The target is a peptidyl-prolyl cis-trans isomerase from Pseudomonadota, or possibly one domain of it. Its site combines aromatic and aliphatic side chains, many on strands, with charged residues on nearby loops and helices.

Target sequence: MKKLLLSFSCLFFLVSCNQDTNIQNNLLESEKFLVTNLLNSGVVELESGLQYLVLDSVNFEEAHPKLTDTITADFHGTLINGKVFWSSVEMGEPLTIQLSKLIPGCQKVISYMREGDRWRVFIHPDLAYGEEGRPTIPPNSALIFDIELFSFRSDI

Starting binder: MSPEELADQQMAEMRREHAKIMARKDELSPEELRRAIRRLQNRIMKKYGGMFLPGGGYEPLDDE

Co-folded model of the target and the binder:
């Protein structure tokens, strides 16, 4: 009489798939937005996952900020559904901050801006807050920033 | 609370506290006004986890 030995190792994996599905759905929506957004007139892809639209450009200088520079700029940030998560514009006081302290997408796009540029910027979550998100930013959110660069300076 | 509901709460708090500062505008120099707003921005960023943090940590803005 043969006895069947059963191994019960396969049932443990189901729980983690549900969390991954929600995170993946958020990522798919962000990536769908960015693909569709490139069809809008005037939108330029700077690199994979980083797009911009020039809203205004009044420049007498050709220089660009370096990563080590301190910038002064207005930021108005929304999710792709239009929900505002931060705005220096509404406060009436621009941010003065070292460029290297911003999210990677902002670091890169602002290094291509000049004083007097106002750009709408579209940032993939991998260049923002990724799967972790923030308390006010869901996992895998694309971000939309209106950025106006007023000035920058070298700290040396 | 969902992240989007928390964002609404953050913005409502920012607007309310900003209005209190602006109600005292005539009592403040331009420099005092800017500093008060910077301190509000820092307080809100710390409370709600910030929006400009590389790598996921809070970093206060310069409030000079």
């Amino acid at each position: 009489m043969k006895k069947l030995l059963l191994s019960f190792s396969c049932l443990f994996f189901l729980v983690s798939c549900n969390q991954d599905t929600n995170i993946q759905n958020n990522l798919l929506e962000s990536e769908k937005f960015l693909v569709t957004n490139l069809l809008n007139s005037g939108v330029v892809e700077l690199e994979s996952g980083l797009q911009y639209l020039v809203l205004d450009s009044v420049n007498f200088e050709e220089a660009h900020p370096k990563l080590t520079d301190t910038i002064t700029a207005d930021f108005h940030g929304t999710l792709i559904n239009g929900k505002v998560f931060w705005s220096s514009v509404e406060m009436g006081e621009p941010l003065t901050i070292q460029l290297s302290k911003l999210i990677p997408g902002c670091q890169k796009v602002i290094s291509y801006m000049r004083e007097g540029d106002r750009w709408r910027v579209f940032i993939h979550p991998d260049l923002a807050y990724g799967e972790e998100g923030r308390p006010t930013i869901p996992p895998n959110s694309a971000l939309i920033f209106d950025i106006e660069l007023f000035s920058f300076r070298s700290d040396i | 609370m969902s992240p989007e509901e928390l964002a609404d709460q953050q913005m409502a708090e920012m607007r309310r506290e900003h209005a209190k500062i602006m109600a005292r505008k005539d009592e403040l120099s331009p420099e005092e006004l800017r500093r008060a707003i910077r301190r509000l921005q820092n307080r809100i960023m710390k409370k709600y986890g910030g929006m400009f943090l590389p790598g996921g940590g809070y970093e206060p803005l310069d409030d000079e």

The binder has 64 residues, forming two helices and a long C-terminal loop. Every mutation is made in the binder, and each design is compared with the baseline, the best design up to that point. All structures and effects come from a prediction model, and real binding may differ.

The first design is G50V/F52V. G50 only grazes target Y129 and R134, while F52 lies against target F75, W86, L95, L102 and F145, with its backbone hydrogen-bonded to Y129. The pair is predicted to improve binding and becomes the baseline. V50 meets target F85, and V52 keeps only the backbone bond. Binder M51 gains target F75 and a backbone hydrogen bond with I103, and binder M45 reaches target L95. The methionines seem to take over part of the surface that the ring vacates.

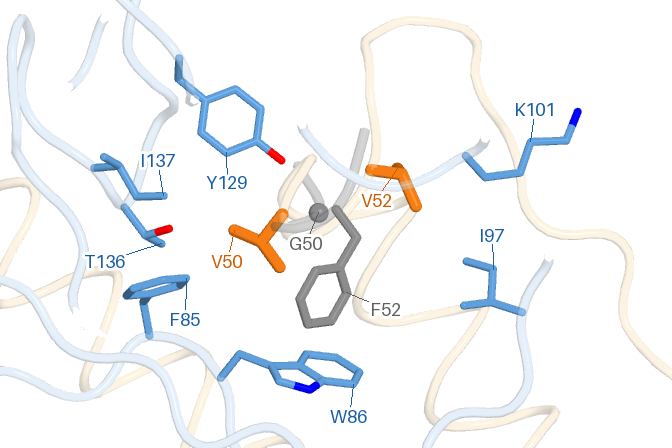
G50V/F52V near target F85, W86 and Y129, with old side chains gray, new ones orange and target residues blue. Each close-up shows one of several predicted models, with close polar atoms joined by dashes; some don't hold up in repeat predictions, and the text doesn't count them.

V50A/V52H/G56D alters the valine on target F85, the valine bonded to target Y129 and a glycine with no lasting contact. It is predicted to impair binding. D56 gains a salt bridge with target R134 and a backbone bond with K101, but A50 loses its contact and the binder shifts, breaking the bond from its R38 to target T96. The new polar contacts apparently do not offset these losses.

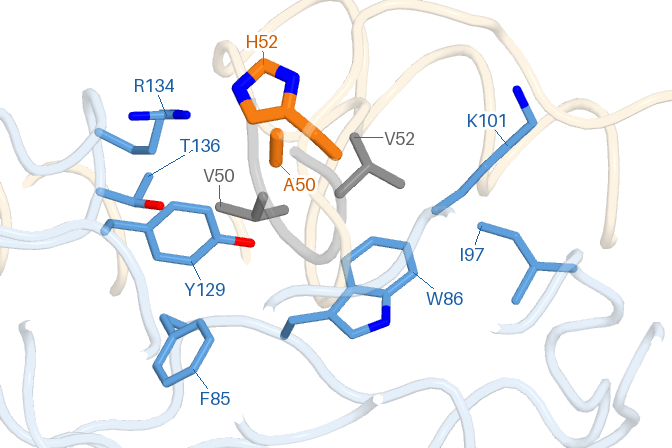
V50A and V52H with target F85, W86, Y129 and R134.

In the second helix, I37Y/R38L replaces I37, which rests on target M91 and E93, and R38, which forms a salt bridge with target E93 and a hydrogen bond with T96. The change is predicted to impair binding severely, and no reliable bound arrangement emerges. Leucine can make neither polar interaction, and tyrosine may be too bulky.

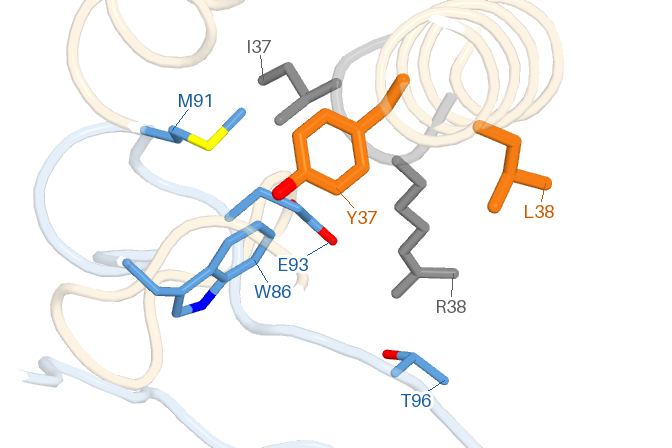
I37Y/R38L laid onto the baseline pose beside target M91, E93 and T96.

E4F/M14S/R38L pairs the same arginine substitution with changes to E4, hydrogen-bonded to target N81, and M14, which covers target W86 and M91. Predicted binding is greatly impaired, with the binder's position uncertain. R38L is a shared suspect, though serine also strips away hydrophobic cover.

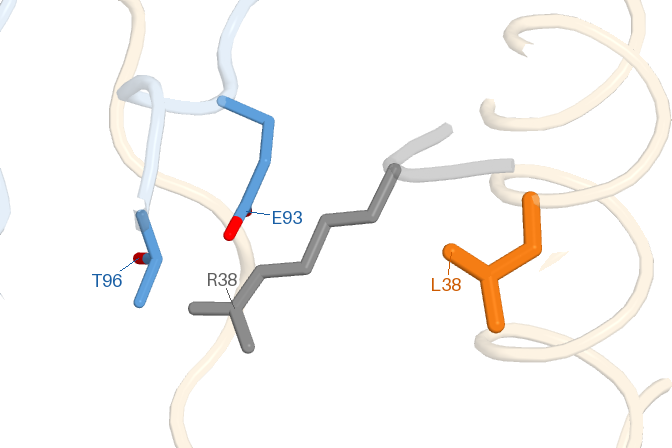
R38L overlaid on the baseline pose near target E93 and T96.

Next comes E4A/L53G/P60S. E4 touches target N81 and K83, and P60 has no stable partner. L53 lies along target L102, I103 and P104 and makes a backbone bond with K101. Together the mutations are predicted to improve binding, giving a new baseline. G53 keeps the backbone bond, S60 hydrogen-bonds to target K101, and A4 just brushes K83. The added bond or a more pliable loop may explain the gain, and the leucine's packing appears dispensable.

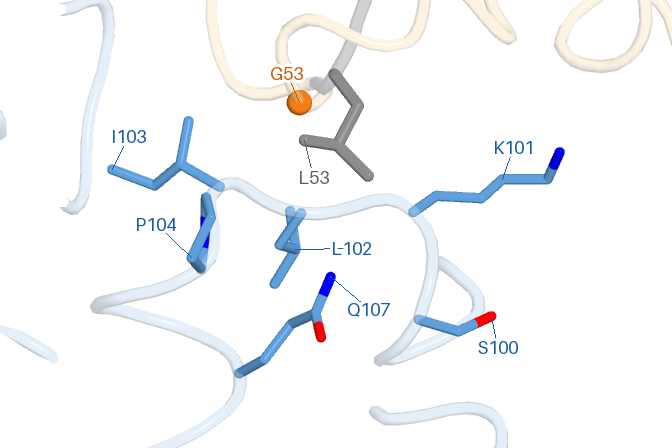
L53G beside target K101, L102, I103 and P104.

Q10M/R34E/G49P changes Q10, hydrogen-bonded to the backbone of target F85, R34, which leans on target E93, and G49, whose backbone bonds to target R134. A large impairment of binding is predicted, and the complex is poorly defined. Methionine cannot replace the amide's bond, glutamate brings like charges together, and proline constrains the loop, so any of them could be responsible.

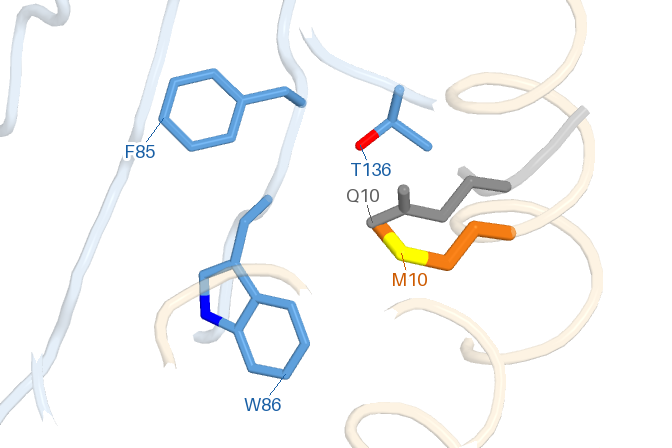
Q10M near target F85, W86 and T136.

In R15M/L61Y, the original arginine forms a salt bridge with target E90 and the leucine touches target I97. This design is predicted to impair binding. M15 finds no lasting partner, and Y61 lies against target K101 instead of I97. Losing the charge pair and the aliphatic contact probably outweighs small gains elsewhere in the loop.

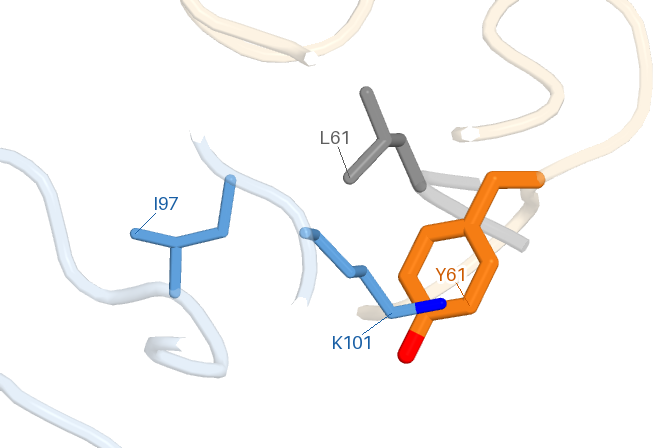
L61Y with target I97 and K101.

M14E/I37F replaces two residues that share target M91, with M14 also touching target W86 and I37 touching E93. The model predicts strongly impaired binding and cannot place the binder with confidence. A carboxylate is likely a poor match for this nonpolar patch, and the ring at 37 may crowd it.

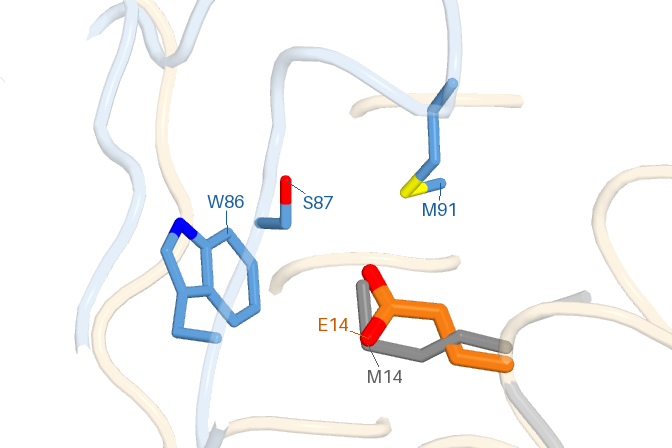
M14E laid onto the baseline pose near target W86, S87 and M91.

D8E/Q10K/G53L involves the salt bridge from D8 to target K83, the bond from Q10 to the target F85 backbone and the backbone bond from G53 to target K101. It is predicted to impair binding sharply, leaving no dependable pose. Earlier baselines accommodate L53 and E8 retains its charge, which makes Q10K the likeliest cause, though it is not tested alone.

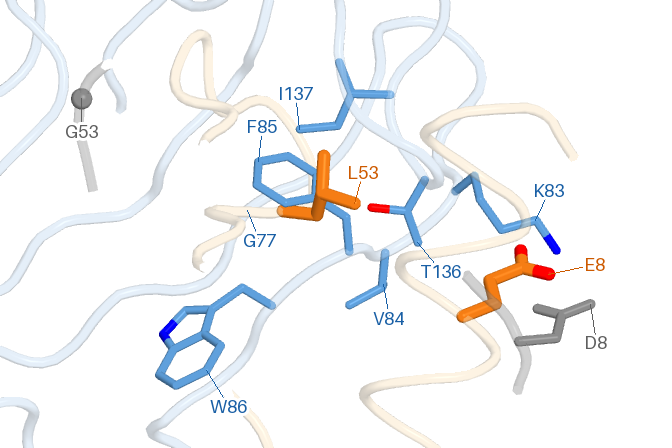
D8E and G53L overlaid on the baseline pose, with target K83, V84, F85 and W86.

L6H/R34K/Q41E alters L6 on target P135, R34 on target E93, and Q41, which touches target W86 and M91 and hydrogen-bonds to the E93 backbone. Binding is predicted to be heavily impaired, and the docking is unresolved. One plausible reason is that glutamate loses the amide's hydrogen-bond donor and puts a negative charge beside target E93.

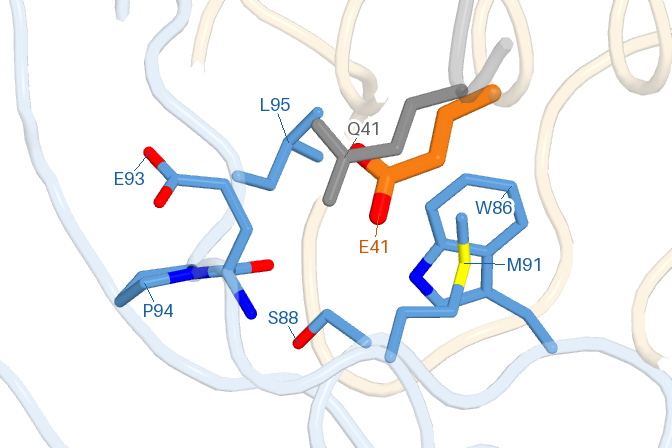
Q41E laid onto the baseline pose among target W86, M91, E93 and P94.

L6V/M51Q shortens the leucine on target P135 and replaces M51, which now sits among target F75, W86, L102 and F145 and makes backbone bonds to I103 and Y129. The pair is predicted to impair binding greatly. V6 keeps target P135 and adds T136, whereas Q51 retains only the Y129 bond. This points to position 51, where a polar amide seems unable to stand in for methionine in a hydrophobic pocket.

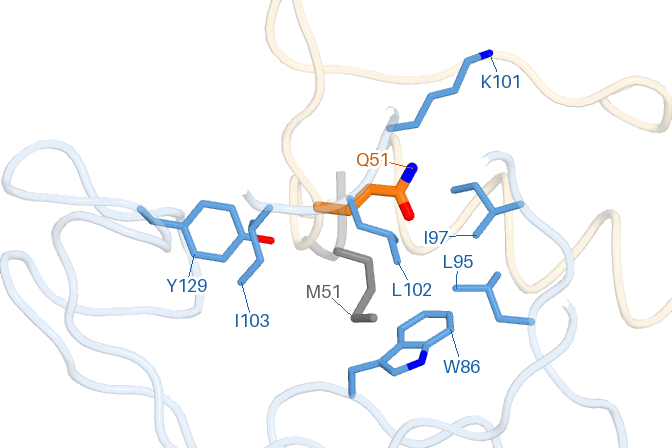
M51Q with target W86, L102, I103 and Y129.

In P3L/Q41W, the proline being replaced lies on target T136 and P138, and the glutamine bonds to the target E93 backbone beside W86 and M91. The prediction is a severe impairment of binding, without a settled complex. An indole may be too large to fit here and preserve that bond, although P3L could also contribute.

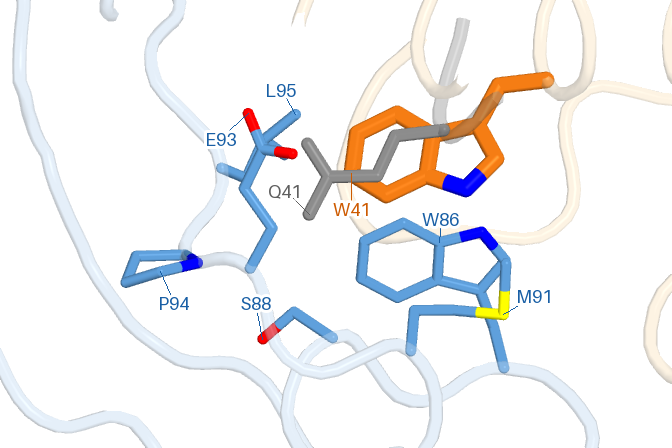
Q41W near target W86, M91, E93 and P94.

R34E/M45L reverses the charge next to target E93 and swaps the methionine on target W86 and L95. This too is predicted to impair binding greatly, and the binder's placement is unreliable. Repulsion from target E93 is possible, as is a poor fit of branched leucine. R34K also occurs in an impaired design, so charge need not be the whole explanation.

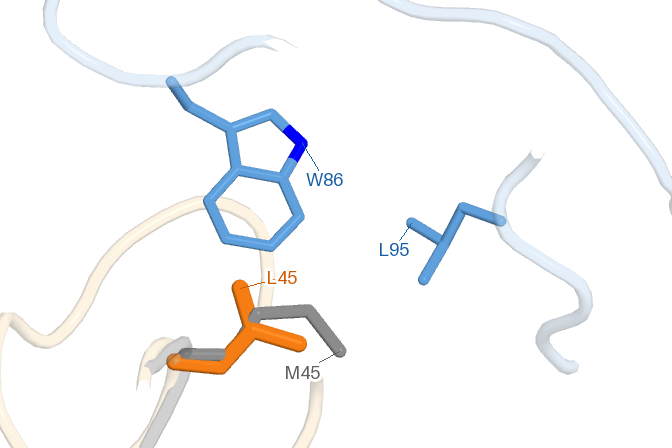
M45L beside target W86 and L95.

M11F/L40Y puts aromatic rings in place of M11, which touches target V84, and L40, which touches target M91. Predicted binding is much impaired, and no convincing pose is found. The rings may crowd the interface or the binder's own helices, but there are no contacts to confirm this.

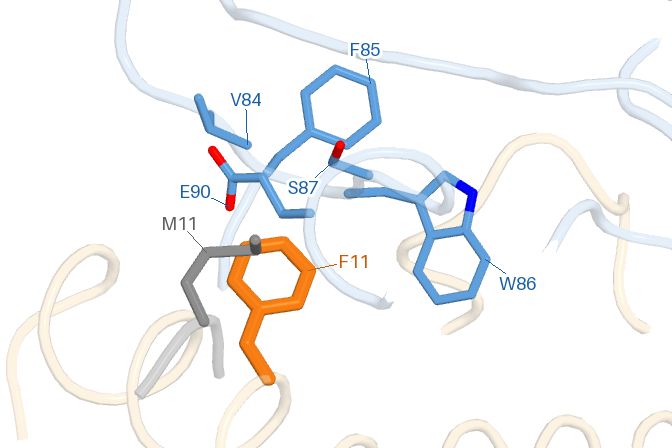
M11F near target V84, F85, W86 and E90.

I37M/M51Y changes the isoleucine on target M91 and E93 and the methionine among target F75, W86, L102 and F145. The design is predicted to impair binding severely and yields no trustworthy complex. Taken with M51Q, it suggests that the pocket prefers a flexible, nonpolar chain, though I37M may share the blame.

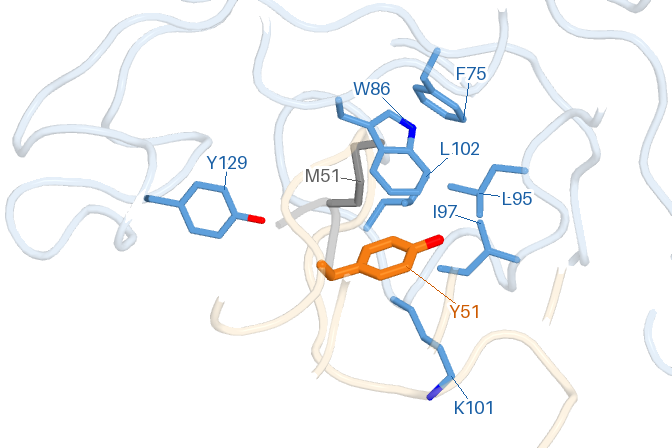
M51Y overlaid on the baseline pose among target F75, W86, L102 and Y129.

A7F/D8Q enlarges A7, which sits against target K83 and T136, and neutralizes D8, the salt-bridge partner of that lysine. A large impairment of binding is predicted. F7 adds target V84 and F85, but Q8 makes no steady contact, binder P3 leaves target P138, and binder Q41 leaves target M91. The ring may nudge the binder out of place, compounding the lost salt bridge.

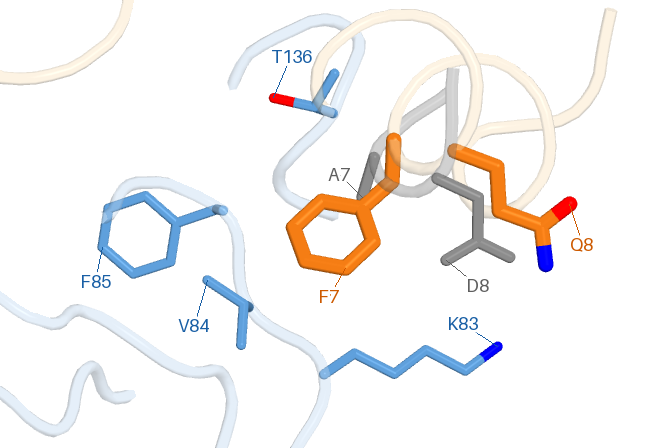
A7F/D8Q with target K83, V84, F85 and T136.

A7F/H18M combines the same alanine substitution with replacement of H18, which touches target M91 and hydrogen-bonds to its backbone. It is predicted to impair binding strongly, and the pose is indeterminate. Since D8 is intact here, crowding at position 7 becomes more plausible, although the histidine's bond is also removed.

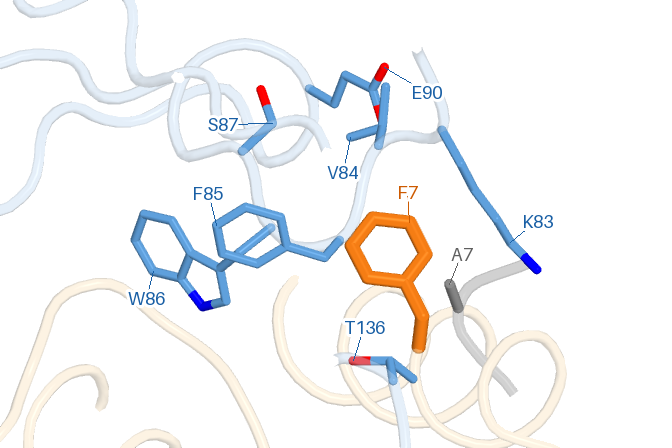
A7F near target K83, V84, F85 and T136.

M14F/G57D replaces the methionine on target W86 and M91 and a glycine that skims target K101. These mutations are predicted to improve binding and are carried forward. F14 touches target M91 but not W86, and D57 forms a salt bridge with target K101. Binder M11 moves from target V84 to E90 and M91, while binder H18 gives up its bond to the M91 backbone. The new charge pair and continued nonpolar cover of M91 may both help.

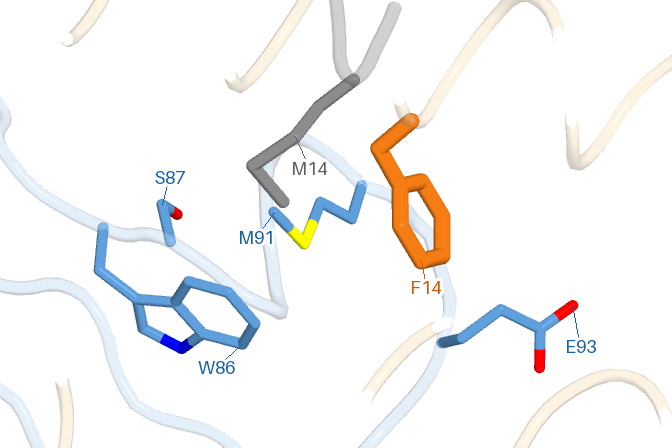
M14F beside target W86, M91 and E93.

This design is the best overall, carrying E4A/M14F/G50V/F52V/L53G/G57D/P60S. It is predicted to improve binding greatly over the starting binder, and its interface is modelled with confidence.

Final binder: MSPAELADQQMAEFRREHAKIMARKDELSPEELRRAIRRLQNRIMKKYGVMVGPGGDYESLDDE

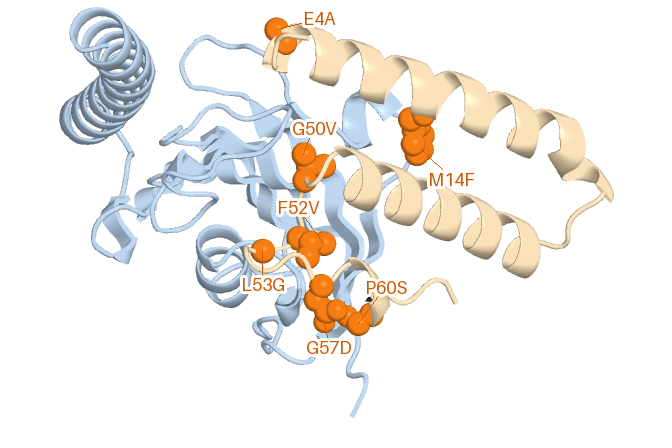
The final complex, with the target pale blue, the binder pale orange and side chains that differ from the start as orange spheres.

The predictions favor a flexible hydrophobic side chain, methionine at binder position 51, in the pocket of target F75, W86, L102 and F145, with M45 and V50 also covering W86. Around it, the binder loop makes backbone bonds to target K101, I103, Y129 and R134, and valine at 52 and glycine at 53 suffice. Target M91 appears to suit a large nonpolar residue at binder position 14.

At the rim, the favored pattern sets binder D8 against target K83, R15 against target E90, and D57 and S60 against target K101. The amides of binder Q10 and Q41 bond to target backbone. Binder R38 is retained, but its role is uncertain because it ends up near the like-charged target R153, without its E93 salt bridge.

The predictions disfavor polar residues at binder positions 14 and 51, aromatic rings at 7, 37 and 41, acids facing target E93, and loss of the rim salt bridges. Because every design combines mutations, these preferences for individual positions remain inferences.